Design review of an antibody Fv against a Streptomyces ABM domain protein

The target is an ABM domain-containing protein from Streptomyces, possibly a single domain of it, with this sequence: MAILMHATVPGITAEQYDALHAELLSIPGMFDGCLSHVCVVSPEGLDIYDVWESELHANVFAEKMMPVVEAQGWHSTGGRPEAFPVHNYGFPGITE

The site considered here spans a helix, parts of the strands and a loop. All structures and binding outcomes are predictions drawn from modeled interfaces, not measurements.

The starting Fv is: VH: EVTLKESGPALVKPTQTLTLTCTFSGFSLNDSLVEVGWIRQPPGKALEWLANILWFGGKVYNPSLKNRLTISKDTSKNQVVLTMTNMDPVDTATYYCARFLRREDYVWGQGTMVTVSS VL: DIQMTQSPSSLSASVGDRVTITCLASEDIRKELAWYQQKPGKAPKLLIYAADNLESGVPSRFSGSGSGTDYTLTISSLQPEDFATYYCQQRYLFPDTFGGGTKVEIK

This is the structural model for those sequences.
Amino acid sequence: MAILMHATVPGITAEQYDALHAELLSIPGMFDGCLSHVCVVSPEGLDIYDVWESELHANVFAEKMMPVVEAQGWHSTGGRPEAFPVHNYGFPGITE
Amino acid sequence: EVTLKESGPALVKPTQTLTLTCTFSGFSLNDSLVEVGWIRQPPGKALEWLANILWFGGKVYNPSLKNRLTISKDTSKNQVVLTMTNMDPVDTATYYCARFLRREDYVWGQGTMVTVSS
Amino acid sequence: DIQMTQSPSSLSASVGDRVTITCLASEDIRKELAWYQQKPGKAPKLLIYAADNLESGVPSRFSGSGSGTDYTLTISSLQPEDFATYYCQQRYLFPDTFGGGTKVEIK
Repeated sequence: MAILMHATVPGITAEQYDALHAELLSIPGMFDGCLSHVCVVSPEGLDIYDVWESELHANVFAEKMMPVVEAQGWHSTGGRPEAFPVHNYGFPGITE
Repeated sequence: EVTLKESGPALVKPTQTLTLTCTFSGFSLNDSLVEVGWIRQPPGKALEWLANILWFGGKVYNPSLKNRLTISKDTSKNQVVLTMTNMDPVDTATYYCARFLRREDYVWGQGTMVTVSS
Repeated sequence: DIQMTQSPSSLSASVGDRVTITCLASEDIRKELAWYQQKPGKAPKLLIYAADNLESGVPSRFSGSGSGTDYTLTISSLQPEDFATYYCQQRYLFPDTFGGGTKVEIK
């Protein structure tokens, strides 16, 4: 079952996100099972929204991501990630 | 059935380091989006959150105690360990471990009383 | 840090009474609030999760409500086994702070 993951990351800038995201993209298989990724920037930090093919895919990503986050000096003072089952997923604005 | 059991010394002298172990039965720390936390309660007082270890390995600490706390997970032993340095008589409390799985599946250990005195 | 102000700190009530306990958060916690019951010498027991969801096996006389910063636990008809201390906990942002507790005593 596909899941929507949401994480709030207080106090992290768009520049810090760009650096982390670029590093993650360079790792083979890092985004296996990731169907979509959205990063929203606000004055308070970041909100990340991912859709994963399964909870297992999201777990594998999180385990691989954690060392990279720590190496870049991010502080984990935010909230815990939330997961929701996906009832419907698509891109209705994309025409054949 | 899932159970948690706290283990460690019942008596600790001031300045010593406390090490508490939470052992899981009926559940594997490897297999789920599990979060494990430690909470303490001084006699007759409110619950105080100490630390959590998240399913991906992230660690979060009570800011007023973070220089004294270390939390770790040993999935091969199905255990979570809390270490608290420089113990003081005010740290006398019952120490609980708890597992938080999703938003609705919370299991607490029975607690272990730790007394800090000379 | 998010501060949780729980009130009252204690109350006396009779069997059959309606009991209301409140928790005020210092900022919006998005309904990420748990309510616990604790009896002497025992670990806390989850009653309500996500502000208004009753935990499996908890009697229906318990209910939770609220949003934003204001949250309420209600016991519709107090029973002898409900004399205990109740705690709220926010789980929106670390640290996962607890309220100060509400002791419910027999009148």

Binder residues carry H: for the heavy chain or L: for the light chain, and target residues have no prefix. Numbering is sequential along each chain. The starting design, the first running best, has no reliable placement on the target.

Think of H:E35G, L:L93I and L:D96G as a predicted downgrade to binding. Two acidic side chains disappear from CDR-H1 and CDR-L3, and the glycines may loosen those loops, but there are no dependable contacts to explain the result.

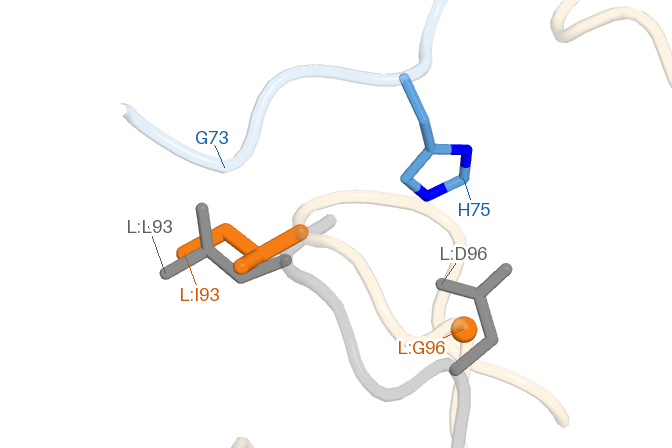
L:L93I and L:D96G near target G73 and H75, with the old binder laid onto the new pose, old side chains gray, new ones orange and target residues blue. Only one of the repeated predictions is pictured each time, with dashes for its possible hydrogen bonds; the text counts only contacts that most of the models share.

Relative to the running best, the variant with H:L33V, L:L93Q and L:F94G is predicted to bind worse. Each mutation reduces hydrophobic surface in a loop. That could cost packing, though neither pose is certain enough to show where.

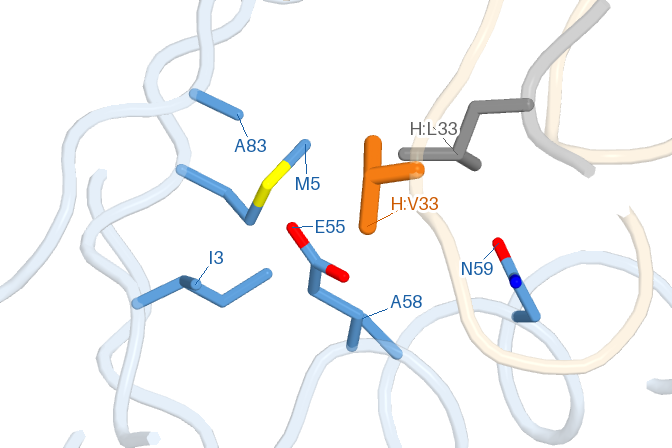
H:L33V among target I3, M5, E55, N59 and A83.

The binder next receives H:L33Q, H:E35Y and L:F94A, and predicted binding declines. CDR-H1 gains an amide and an aromatic ring while CDR-L3 loses a ring. The placement stays unresolved, and so does the cause.

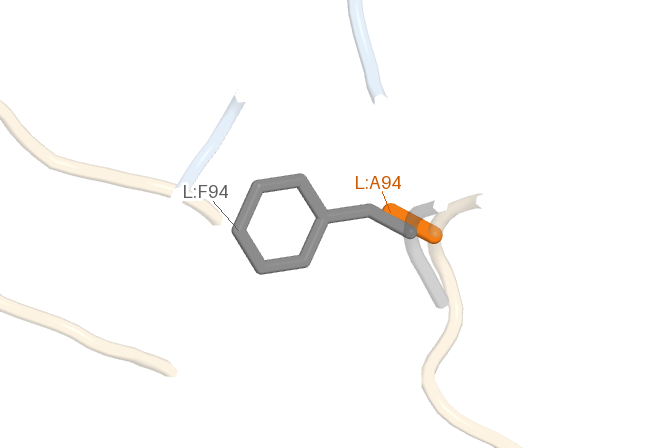
L:F94A, with the old binder overlaid on the new pose and no target residue near enough to draw.

Following H:R103N and L:F94S, the modeled complex is less stable. Smaller polar groups replace a positive charge in CDR-H3 and the CDR-L3 phenylalanine. Every variant that shrinks L:F94 has fared worse, though always with other mutations present.

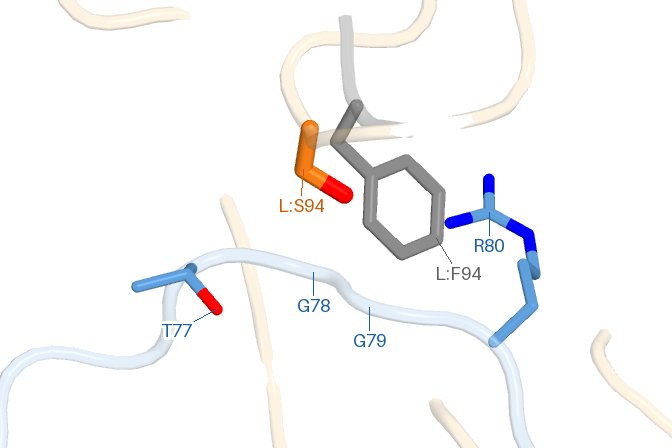
L:F94S beside target T77, G78, G79 and R80.

On a quick pass, H:E35D, L:R91E and L:D96W seem to hurt predicted binding. They shorten one acid, reverse a charge and replace another acid with a bulky indole. Without a trustworthy pose, the reason remains open.

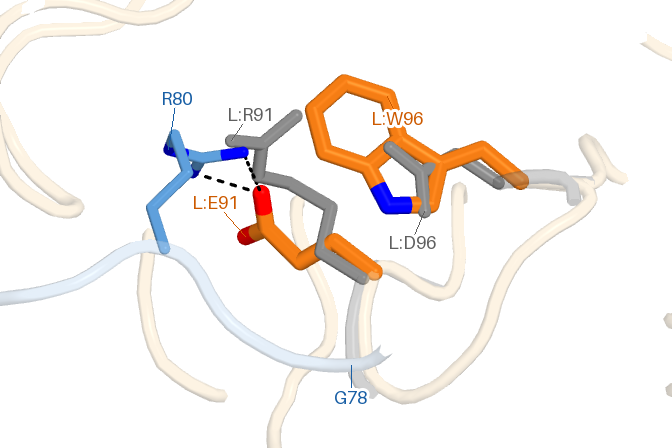
L:R91E and L:D96W near target G78 and R80, with the old binder overlaid on the new pose.

Think of H:G58A, L:E32D and L:R91L as roughly neutral for predicted binding. Adding a methyl group, shortening an acid and removing a positive charge leave the placement unsettled. The starting design remains the running best.

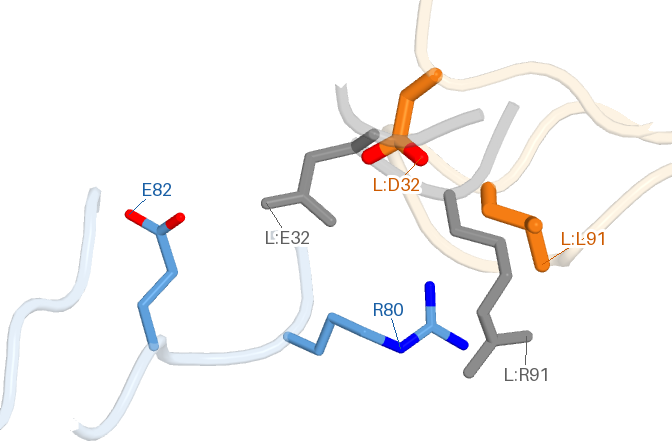
L:R91L and L:E32D near target R80 and E82.

Against the running best, a variant carrying H:L33K, H:F56L and L:D96S is expected to bind worse. It is more positively charged and lacks an aromatic ring in CDR-H2, but no firm contacts show which difference matters.

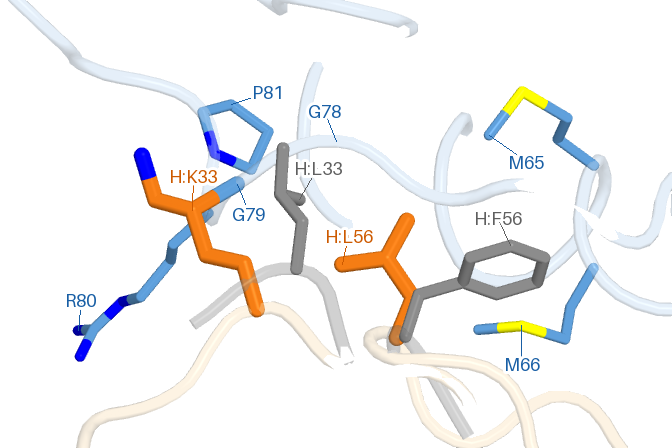
H:F56L and H:L33K near target M65, M66, R80 and P81, with the old binder overlaid on the new pose.

The next mutations are H:G58L and L:L93F, and computed binding is essentially unchanged. Extra hydrophobic bulk in CDR-H2 and CDR-L3 yields no convincing pose, and neither mutation is kept.

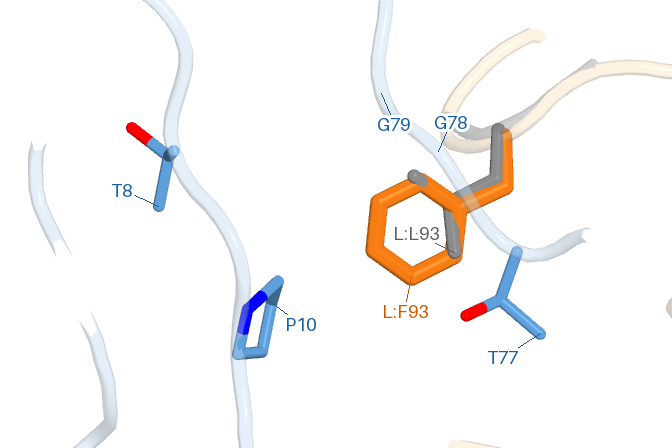
L:L93F near target T8, P10 and G78, with the old binder overlaid on the new pose.

After L:R91E and L:Y92L, the complex is predicted to be less stable. CDR-L3 undergoes a charge reversal and loses a tyrosine. Both variants containing L:R91E fare worse, but neither isolates it or offers reliable contacts.

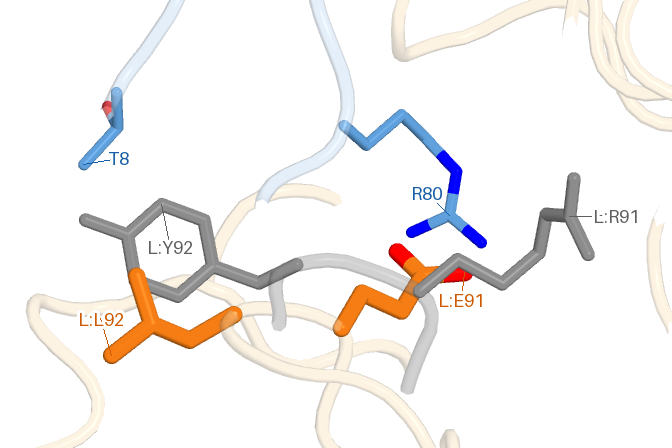
L:R91E and L:Y92L near target T8 and R80.

At first look, H:S32T and H:V60F seem to help predicted binding, and a credible pose now appears. In CDR-H1, H:T32 hydrogen bonds to and rests against E55 on the target helix. In CDR-H2, H:F60 lies against S76 in the target loop.

Threonine keeps serine's hydroxyl and adds a methyl that may orient it, while phenylalanine reaches farther than valine. Together they plausibly anchor two separate parts of the site, though their shares cannot be told apart. Both are carried forward.

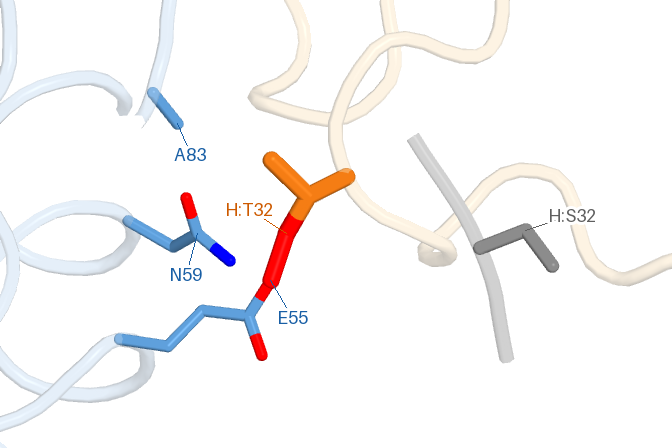
H:S32T near target E55, N59 and A83, with the old binder overlaid on the new pose.

Think of H:L101Y, H:R102D and L:R91L as a predicted upgrade. Beforehand, L:R91 presses against target R80, bringing two positive charges together. Leucine gives up that packing and the like-charge pairing while keeping the backbone hydrogen bond to R80.

Neither mutated CDR-H3 position makes a lasting target contact before or after, but neighboring H:F100 now lies against R80. Reduced repulsion is a reasonable inference, although reshaping of CDR-H3 may also contribute. All three mutations join the running best.

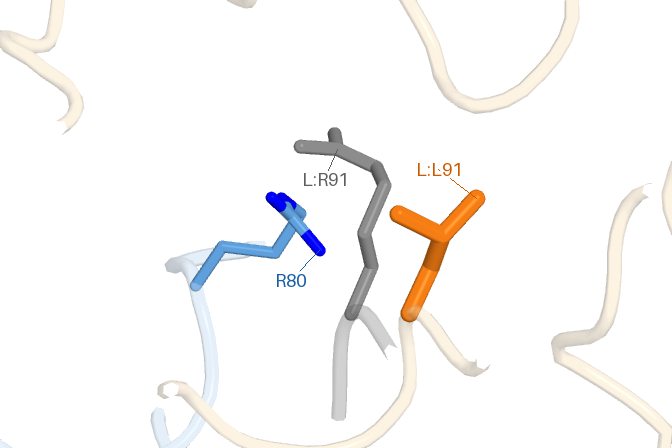
L:R91L beside target R80.

Relative to the running best, the variant with H:L54Q and H:R103D is predicted to bind far worse. H:R103 in CDR-H3 hydrogen bonds to the backbone of R80, forms a salt bridge with E82 and lies against both. Aspartate keeps none of this, presumably because it is too short and shares the charge of E82.

In CDR-H2, H:L54 sits against P81, whereas the polar glutamine only grazes R80 and P81. Packing of H:F60 against T77 and of L:L93 against G78 also disappears, which suggests a wider loosening along the target loop. Both mutations are dropped.

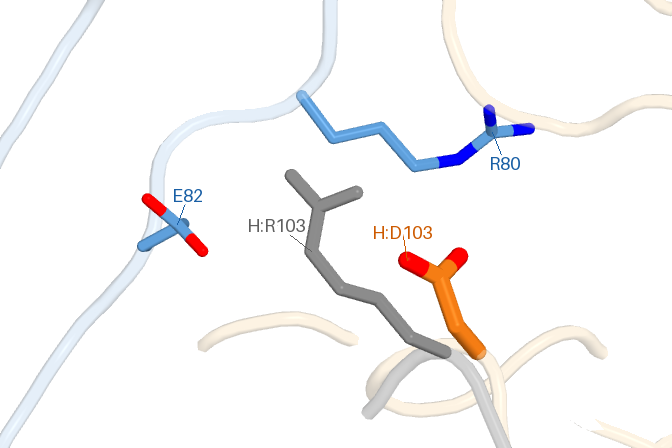
H:R103D near target R80 and E82.

The binder then takes H:T32N and H:K59S, and predicted binding declines steeply. In the running best, H:T32 hydrogen bonds to E55 and N59, while H:K59 only brushes S76. The variant has no dependable pose at all. Asparagine may lack the geometry to replace threonine at the helix, though an effect of losing the lysine cannot be excluded.

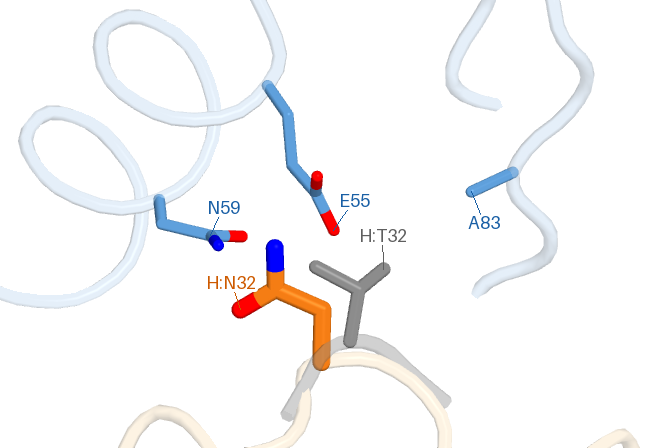
H:T32N near target E55, N59 and A83, with the variant overlaid on the earlier design's pose.

Following H:F56Y, H:K59G and L:F94Y, the modeled complex is far less stable. H:F56 occupies a nonpolar patch formed by A62, M66 and P81. The tyrosine instead lies against I3, M5, E55 and A83, with a backbone hydrogen bond to N59, and H:T32 loses its hold on E55 and N59.

L:Y94 preserves the phenylalanine's contacts with G78 and R80, and H:G59 gives up only a faint touch on S76. The added hydroxyl at H:56 may suit the nonpolar patch poorly and shift the heavy chain, although the glycine could also alter CDR-H2. The running best stands.

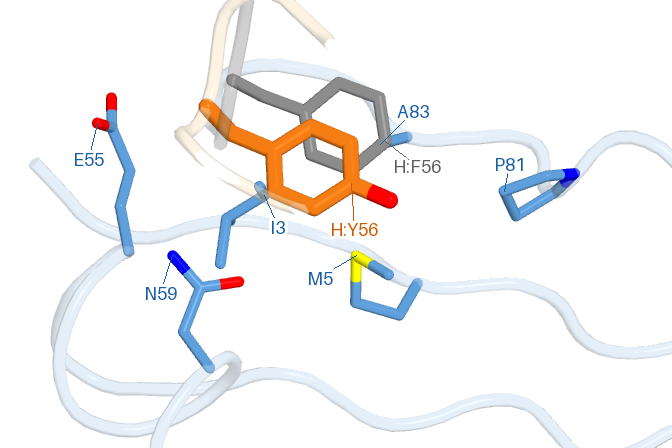
H:F56Y among target I3, M5, E55, N59, P81 and A83, with the old binder overlaid on the new pose.

In brief, H:G58S, H:R103Y and L:Y92M seem to hurt predicted binding badly, and the pose becomes uncertain. Before the change, H:G58 only skims M66, and L:Y92 only skims G79 and R80. The likeliest cost is therefore at H:103, where tyrosine cannot reproduce arginine's salt bridge with E82. None of these mutations is kept.

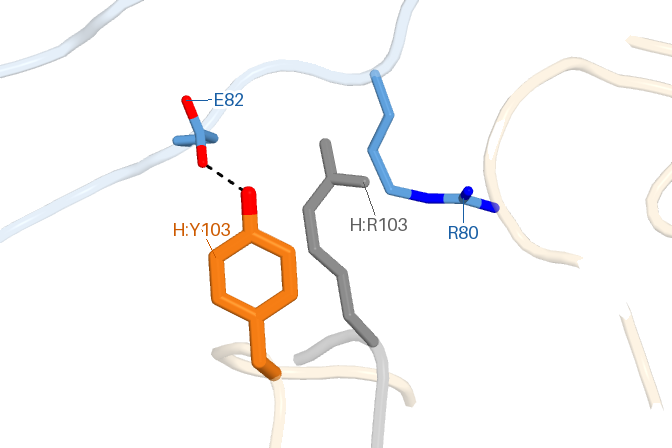
H:R103Y near target R80 and E82.

Think of H:E35S, H:G58A and H:F100I as an upgrade to computed binding. The methyl of H:A58 turns a glancing contact with M66 into nonpolar packing. H:S35 hydrogen bonds to R80 in place of the glutamate's salt bridge and packing, and H:I100 scarcely reaches R80, which the phenylalanine lay against. Elsewhere, H:K59 gains a backbone hydrogen bond to S76, while L:L91 loses its own to R80.

The contacts only partly explain the gain, since several around R80 weaken. Smaller side chains there may let CDR-H2 settle closer to the target. H:G58A also appears in an earlier neutral variant, so any benefit from it may depend on context. All three are carried forward.

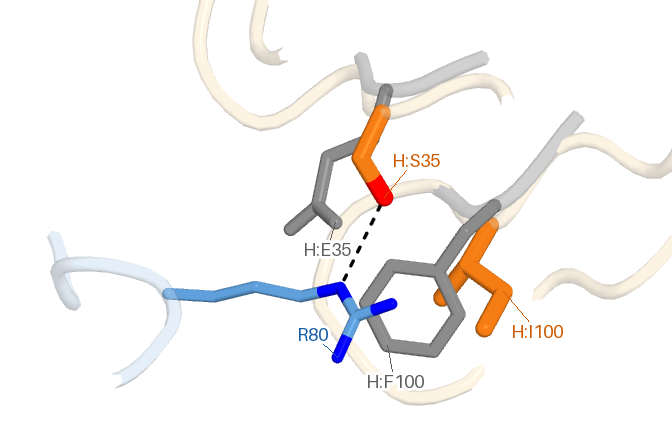
H:E35S and H:F100I around target R80.

This variant is the best overall, combining H:S32T, H:E35S, H:G58A, H:V60F, H:F100I, H:L101Y, H:R102D and L:R91L. It is predicted to bind far better than the start, with moderate confidence in its interface. Its sequence is: VH: EVTLKESGPALVKPTQTLTLTCTFSGFSLNDTLVSVGWIRQPPGKALEWLANILWFGAKFYNPSLKNRLTISKDTSKNQVVLTMTNMDPVDTATYYCARIYDREDYVWGQGTMVTVSS VL: DIQMTQSPSSLSASVGDRVTITCLASEDIRKELAWYQQKPGKAPKLLIYAADNLESGVPSRFSGSGSGTDYTLTISSLQPEDFATYYCQQLYLFPDTFGGGTKVEIK

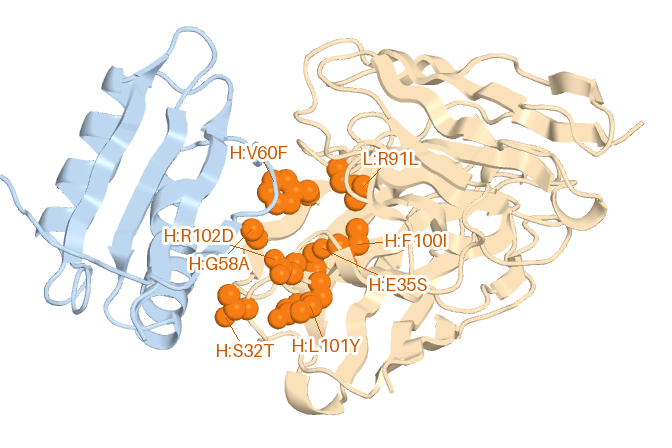
The whole final complex, with the target pale blue, the binder pale orange and side chains that differ from the start shown as orange spheres.

The predictions favor a binder that holds both the target helix and the stretch from S76 to A83, though every preference is inferred from grouped mutations. At the helix, they favor a compact hydroxyl side chain, H:T32, for E55 and N59, with H:W55 also hydrogen bonding to N59. Nonpolar H:F56 and small H:A58 cover M66. Along the loop and adjoining strands, they favor hydrophobic side chains: H:F60 against S76 and T77, L:L93 against P10 and G78, H:L33 against E82 and A83, and L:F94 against G79 and R80, its backbone bonded to G78.

Around R80, the favored arrangement is an acid at L:96 for a salt bridge, a small hydrogen-bonding residue at H:35 and an uncharged one at L:91. Arginine at H:103 reaches both the R80 backbone and E82, while L:E32 near E82 remains a possible source of repulsion. The predictions argue against crowding the R80 side chain with positive charge, replacing H:T32 or H:R103, shrinking L:F94, or adding polarity at H:54 and H:56 where they meet P81.